# Tuning a minibinder against an Enterococcus toxin component

A phenylalanine on a loop, next to an arginine and a set of beta strands, was the landmark of this binding site. It belonged to the toxin component of a putative Enterococcus toxin-antitoxin system, the target of a 68-residue helical minibinder. Every structure and verdict below reflects how a predictive model saw the interface, not a bench measurement.

Target sequence: MDKQIEEIVKILGTTVIYDEIENNAYYMTRFNLIVVNVKLSEFEQKKALLHELGHACEHQENYPLYKTAYALRSKMEYEADCFMVEKLLDEYLNSTGIAPERINYMKFIEDAKIDARYEDWVKTLLFNKLQRINFA

Starting binder: QNFDPVNEPGATEEQIAAYYIFLRQAMEDLEEDGMDLSPRQAFRILKKAVKKEPEKFARLAAIYGAME

The predicted pose of the binder on its target:
Amino acid sequence: MDKQIEEIVKILGTTVIYDEIENNAYYMTRFNLIVVNVKLSEFEQKKALLHELGHACEHQENYPLYKTAYALRSKMEYEADCFMVEKLLDEYLNSTGIAPERINYMKFIEDAKIDARYEDWVKTLLFNKLQRINFA
Amino acid sequence: QNFDPVNEPGATEEQIAAYYIFLRQAMEDLEEDGMDLSPRQAFRILKKAVKKEPEKFARLAAIYGAME
């Protein structure tokens, strides 16, 4: 996990700072800078960081449009959460060694403290991983 | 207290320019999604970022300052 995050941060060129803030994290697009709330638990800090890395990945080149469109911004927040969920699932599978076809996806959602609205996305991710294994 | 980075001891012109760009970003985010950073918090965070990656943030401030 920490190595995965370090690689994502390096690829995206993102600077990560920890400090006391009111939200879980912030992504400052002009500086490619993430601020993570230092008062969160280590696990909640990781989730917040992965969420903001989703923003960094999706929105760097769409900077002017991102600033001016509230509806687009709401879609980008959902997509950033989806990126977070995917990376958390990747780490869960890697750390447990459980095969995608054997995983209890509801247990994953509970363990990662992910909102239940992402259930269908988790199922989709697992389905896609099964298809990759079948075609390897 | 009203914080003004122009008068902050040891602040370079690049740090001051980067601060104003960063503050504008934070203020726009506050208006749209409820981000709540005080000017002092924003400058503290920026100082940490500049200390960690000084060439990156000096370059970014010059680029965005020239664009605005």
């Amino acid at each position: 996990m920490d190595k995965q995050i370090e690689e994502i941060v390096k690829i995206l060129g993102t600077t990560v700072i920890y400090d006391e803030i009111e939200n879980n994290a912030y992504y400052m697009t002009r500086f490619n800078l993430i601020v993570v709330n230092v008062k969160l638990s280590e696990f909640e800090q990781k989730k917040a960081l992965l969420h903001e890395l989703g923003h960094a990945c999706e929105h760097q080149e769409n900077y002017p449009l991102y600033k001016t469109a509230y509806a687009l911004r709401s879609k980008m927040e959902y997509e950033a959460d989806c990126f977070m969920v995917e990376k958390l699932l990747d780490e869960y599978l890697n750390s447990t060694g459980i095969a995608p076809e054997r995983i209890n996806y509801m247990k994953f959602i509970e363990d990662a403290k992910i909102d239940a609205r992402y259930e269908d996305w988790v199922k989709t991710l697992l389905f896609n991983k099964l298809q990759r294994i079948n075609f390897a | 207290q009203n914080f003004d980075p122009v008068n902050e001891p040891g602040a370079t012109e690049e740090q001051i320019a980067a601060y104003y760009i960063f503050l504008r970003q934070a203020m726009e985010d506050l208006e749209e999604d409820g981000m709540d950073l005080s000017p002092r918090q924003a400058f503290r965070i920026l100082k940490k970022a500049v200390k960690k990656e000084p060439e990156k943030f000096a370059r970014l401030a010059a680029i965005y300052g020239a664009m605005e």

At the outset, binder helices 1 and 3 flanked target Phe31, helix 2 crossed the strand bearing target Ile17 and Asp19, and the loop after helix 1 lay against target Tyr26. Each design was built on and compared with the working design, meaning the best so far. Target residues are marked as such, and all others are the binder's.

## Along the target's strands

The first design, p.Asp29Leu/p.Leu37Pro, was computed to be neutral and was not kept. In helix 1, Asp29 had only grazed target Met28, whereas leucine rested on target Phe31. In the loop, proline gave up the contacts of Leu37 with target Ile21 and Tyr26. The binder shifted and Glu32 formed a salt bridge with target Arg30, so gains and losses may have cancelled.

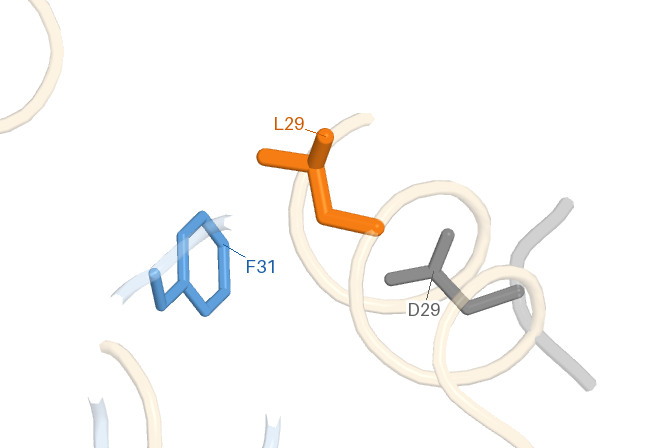
Close-up of p.Asp29Leu near target Phe31, with the old binder laid onto the new pose, the old side chain gray, the new one orange and the target blue. These views use one predicted model apiece and draw its polar contacts as dashes; the text follows the consensus of the predictions, so the two can differ.

In helix 2, p.Ile45Trp also came out neutral in the computation. Isoleucine had touched target Asp19 and Val35. The larger indole also reached target Ile17, Ile21, Tyr26 and Met28 and hydrogen-bonded to target Asp19. However, Met35 and Asp36 in the loop lost contacts, perhaps offsetting the extra coverage. Ile45 stayed.

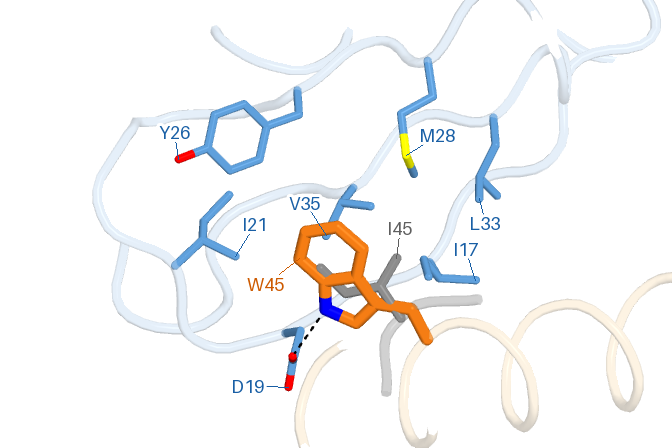
The p.Ile45Trp substitution among target Ile17, Asp19, Ile21, Tyr26, Met28 and Val35.

For p.Ile21Val/p.Lys48His, the computed result was little change, and neither was retained. Valine in helix 1 met target Phe31 as isoleucine had. Histidine in helix 2 preserved lysine's contact with target Ile17 and its bond to the target Tyr18 backbone, while the salt bridge to target Asp19 became a hydrogen bond. Both replacements apparently did much the same jobs.

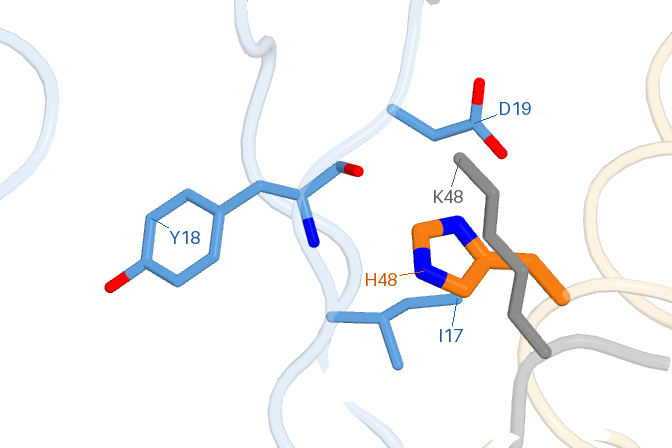
The p.Lys48His substitution beside target Ile17, Tyr18 and Asp19.

The pair p.Met35Gly/p.Tyr64Phe was computed to be about level with the working design, which stood. Glycine removed the loop side chain that had lain on target Tyr26 and Met28, and phenylalanine in helix 3 lost tyrosine's contact with target Arg30. New contacts from helix 2, including Leu46 against target Phe31, may have compensated.

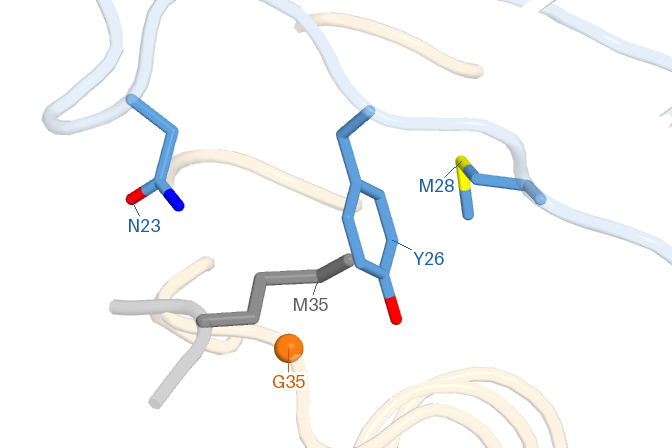
The p.Met35Gly substitution near target Asn23, Tyr26 and Met28.

On its own, p.Leu37Tyr was computed to be unfavorable and was dropped. Leucine had nestled against target Ile21 and Tyr26. The tyrosine variant could not be placed reliably on the target, leaving no new contacts to explain the result.

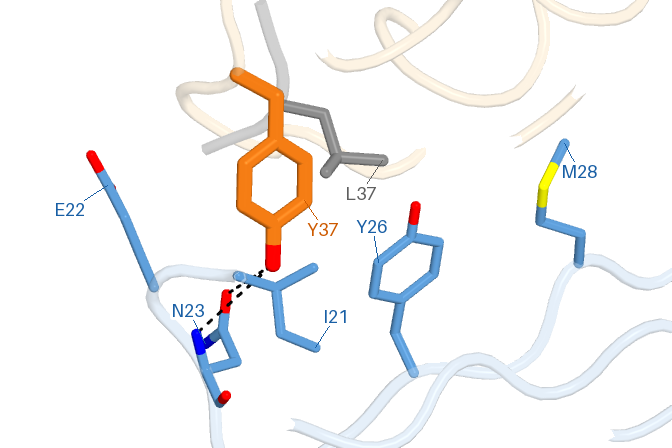
The p.Leu37Tyr substitution with target Ile21, Glu22, Asn23, Tyr26 and Met28.

## Helix 1 and the target's phenylalanine loop

The design p.Ile16Lys/p.Asp29Glu was computed to be strongly favorable. Position 16 in helix 1 made no consistent target contact before or after. Where Asp29 had scarcely reached the target, Glu29 lay along target Met28, Thr29 and Arg30, hydrogen-bonding to the backbone of the latter two and to the threonine side chain. Glu32 also paired with target Arg30.

Glutamate's extra methylene plausibly brought its carboxylate within reach of the loop's hydrogen-bond donors. That would fit aspartate being too short and leucine lacking an acceptor, although neither substitution was tested alone. Both entered the working design.

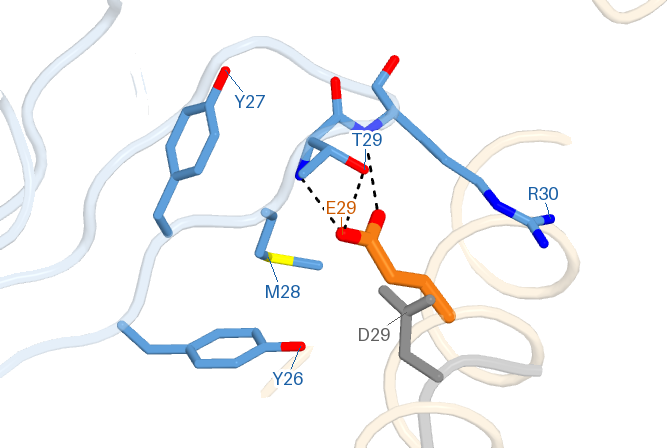
The p.Asp29Glu substitution beside target Met28, Thr29 and Arg30, with the old binder laid onto the new pose.

Next, p.Gln25Trp/p.Lys52Leu was computed to be strongly unfavorable and was set aside. Tryptophan in helix 1 still touched target Arg30 and Phe31 but lacked glutamine's hydrogen bond to that arginine. Leucine in helix 2 could not replace lysine's bond to the target Val16 backbone, and Glu29 lost part of its hold. Lost polar contacts were a likely cost, though the blame could not be divided.

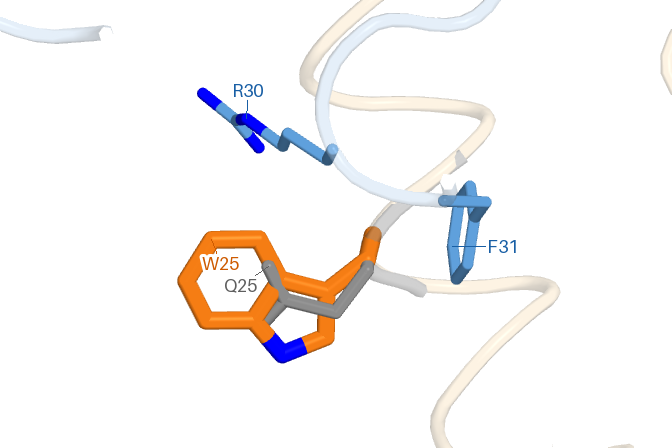
The p.Gln25Trp substitution beside target Arg30 and Phe31, with the old binder laid onto the new pose.

## The face formed by helices 2 and 3

An unfavorable result was computed for p.Ile45Tyr, so isoleucine remained. Tyrosine kept isoleucine's contacts with target Ile17, Asp19 and Val35 and added a bond to the target Glu20 backbone. Meanwhile Arg44, Ala49 and Lys56 lost contacts. As with tryptophan, the ring's gains seemed to come at the expense of other residues.

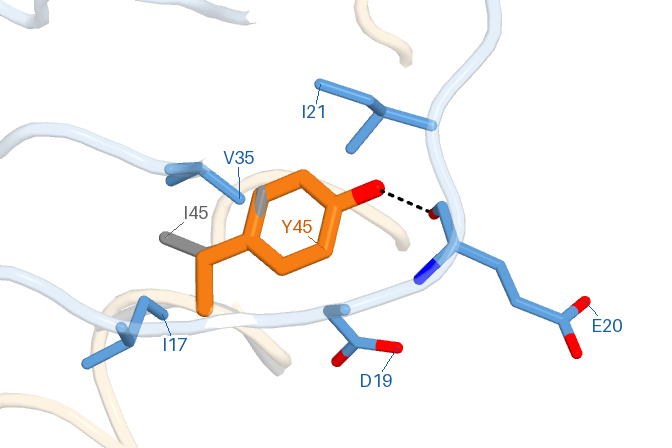
The p.Ile45Tyr substitution among target Ile17, Asp19, Glu20 and Val35, with the old binder laid onto the new pose.

Changing adjacent helix 2 residues with p.Ile45Leu/p.Leu46Phe was computed to be highly unfavorable. Leu45 touched the same target residues as isoleucine, but Phe46 lost leucine's contact with target Phe31, and Ala26 also parted from that ring. Disturbed packing there was a plausible cause, although a contribution from position 45 could not be excluded. Neither was kept.

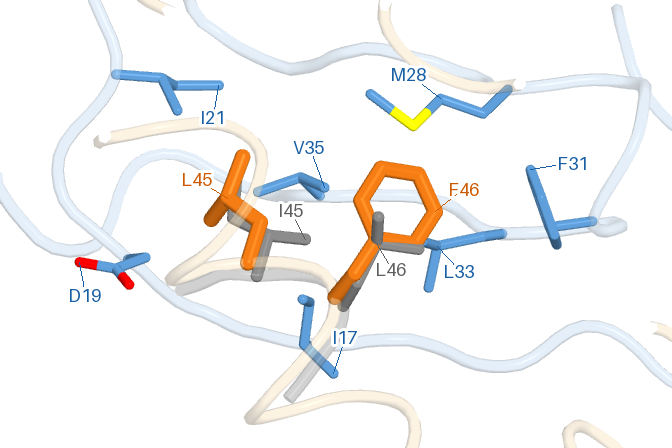
The p.Ile45Leu/p.Leu46Phe pair with target Ile17, Asp19, Phe31 and Val35.

In helix 3, p.Phe57Tyr was computed to be unfavorable and was discarded. The ring still lay against target Thr15 and Phe31, now with hydrogen bonds to the former's side chain and the latter's backbone. Yet Phe22, Gln25 and Ala26 all came away from target Phe31. Accommodating the hydroxyl may have cost more in packing than its bonds returned.

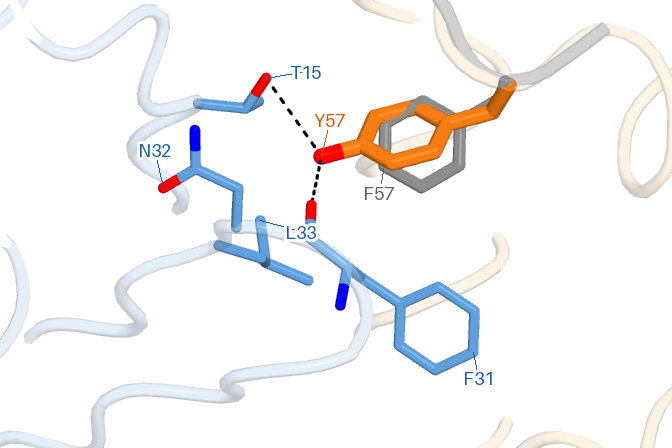
The p.Phe57Tyr substitution among target Thr15, Phe31, Asn32 and Leu33.

The computation rated p.Phe22Leu/p.Glu53His strongly unfavorable, leaving the working design unchanged. Leu22 only brushed target Phe31, where phenylalanine had made full contact. In the loop before helix 3, histidine stayed against target Thr15 but lost glutamate's hydrogen bond to it. Gln25 lost contacts too, and either substitution could have been responsible.

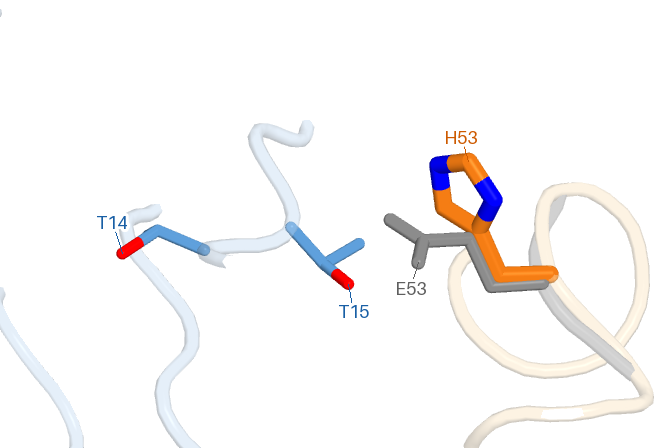
The p.Glu53His substitution beside target Thr14 and Thr15.

With p.Met35Phe/p.Ala49Lys, the design was computed to be very unfavorable and went no further. Met35 had touched target Tyr26, and Ala49 in helix 2 had sat against target Ile17 and Leu33. A long, charged lysine might fit poorly on that hydrophobic patch, but with no dependable pose and two simultaneous changes, this remained a guess.

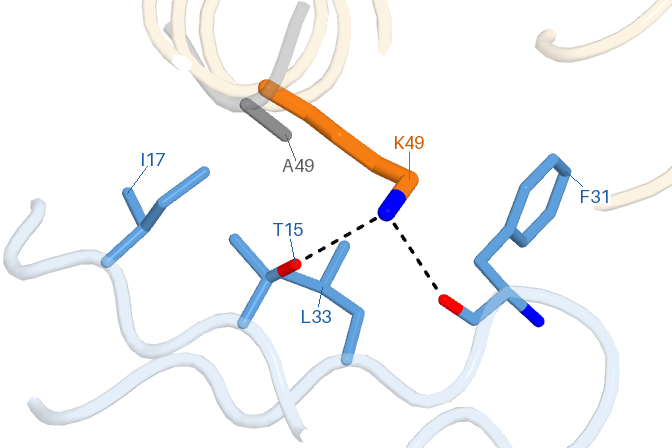
The p.Ala49Lys substitution with target Thr15, Ile17, Phe31 and Leu33.

## Around target Tyr26 and Phe31

The helix 1 pair p.Phe22Leu/p.Leu30Ile was computed to be favorable and joined the working design. This time Leu22 maintained the contact with target Phe31. Position 30 switched from target Tyr26 to target Met28, which Met35 also reached, suggesting a better hydrophobic fit. Neither substitution earned sole credit, but the tolerance of Leu22 here cast suspicion on His53 in the earlier pairing.

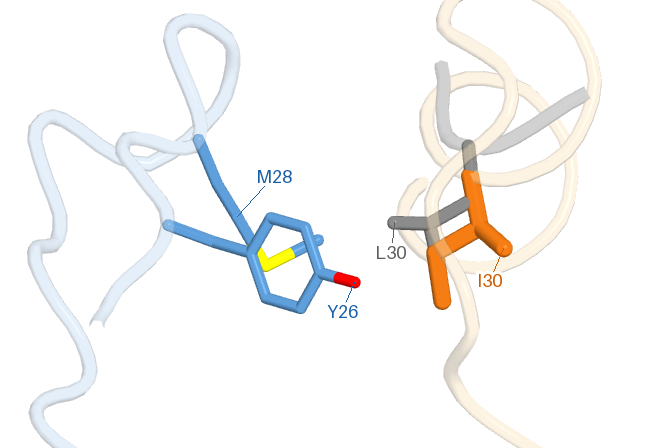
The p.Leu30Ile substitution beside target Tyr26 and Met28.

Tested alone, p.Tyr64Phe was computed to be strongly unfavorable, and tyrosine stayed. In this working design, Tyr64 both leaned on target Arg30 and hydrogen-bonded to its backbone. Phenylalanine made no lasting contact, and Gln25 lost its hold on target Arg30 and Phe31. The starting binder had lacked that backbone bond, which may explain why the same substitution had been neutral alongside p.Met35Gly.

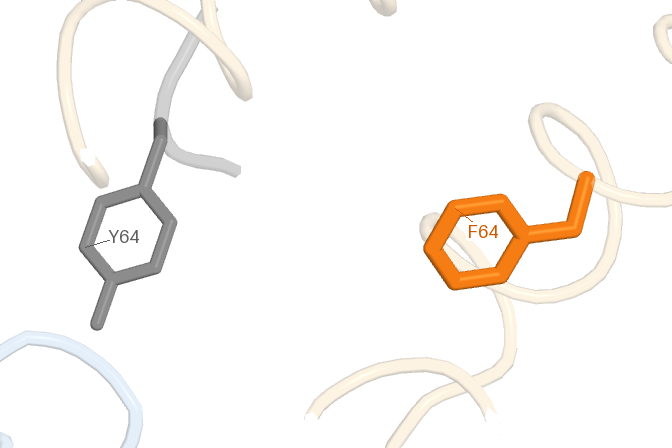
The p.Tyr64Phe substitution, with the old binder laid onto the new pose and no target residue near enough to draw.

In the loop after helix 1, p.Asp36Val was computed to be favorable and was carried forward. Aspartate had placed its negative charge close to target Glu22. Valine still touched that residue, presumably without the repulsion. The backbone bond from position 36 to target Tyr26 disappeared, but Asp33 gained a hydrogen bond to that tyrosine, and Glu29 formed a salt bridge with target Lys67.

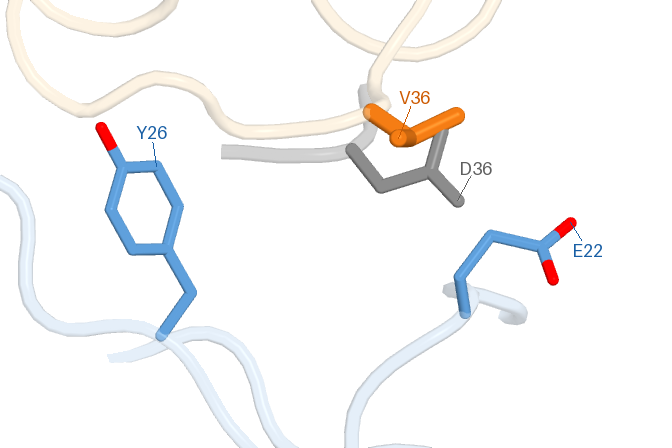
The p.Asp36Val substitution beside target Glu22 and Tyr26.

The helix 2 substitution p.Leu46Gly was computed to be strongly unfavorable and was not adopted. Glycine lost leucine's contact with target Phe31, while Ala26 and Glu29 lost contacts with the same target loop. Glycine can also destabilize a helix, but the similar losses in the Phe46 design suggested that leucine's fit mattered.

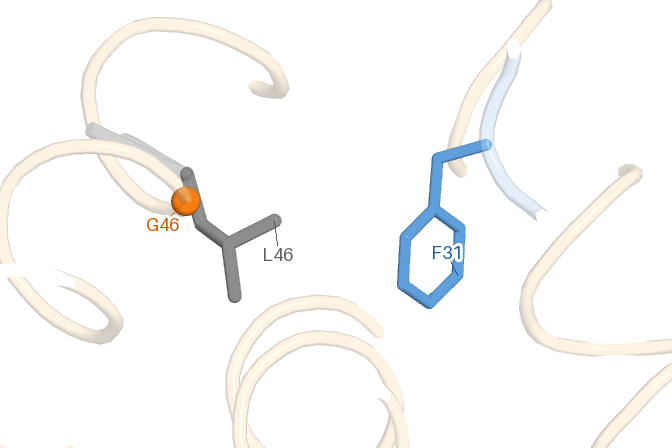
The p.Leu46Gly substitution near target Phe31.

## The whole interface

The best design overall carried p.Ile16Lys/p.Phe22Leu/p.Asp29Glu/p.Leu30Ile/p.Asp36Val. It was computed to be far more favorable than the start, with a confidently predicted interface.

Final binder: QNFDPVNEPGATEEQKAAYYILLRQAMEEIEEDGMVLSPRQAFRILKKAVKKEPEKFARLAAIYGAME

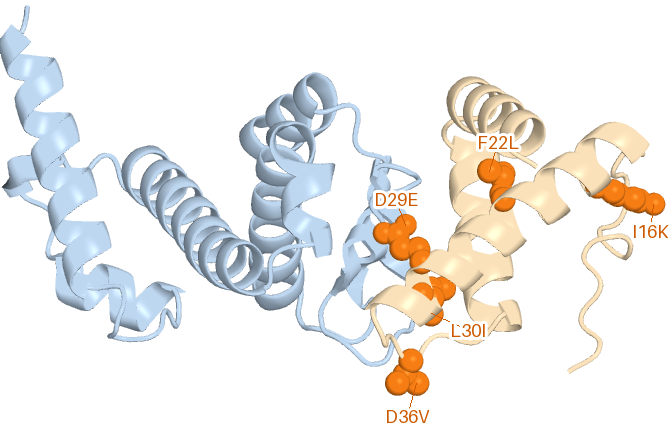
The final complex, with the target pale blue, the binder pale orange and side chains differing from the start as orange spheres.

The predictions favored a close-fitting, mostly hydrophobic shell around target Phe31, supplied by Leu22, Gln25, Ala26, Leu46, Phe57, Leu60 and Tyr64. Beside it, they favored polar groups able to reach the backbone of the target loop, namely glutamate at 29 and the tyrosine hydroxyl at 64. Acidic Glu28 and Glu32 paired with target Arg30, and Glu29 and Asp33 with target Lys67.

Along the strands, the preferred design placed aliphatic Ile30 and Leu37 on target Tyr26, compact Ile45 and Ala49 on target Ile17, and basic Arg44 and Lys48 by target Asp19. It kept hydrogen-bonding side chains at 52, 53 and 56 around target Thr15 and Val16, and an uncharged valine at 36.

The predictions argued against an acid facing target Glu22, against giving up established hydrogen bonds, and against replacing Leu46. Tyrosine at 37, 45 or 57 was also disfavored, and at the latter two its new hydrogen bonds came with lost packing elsewhere.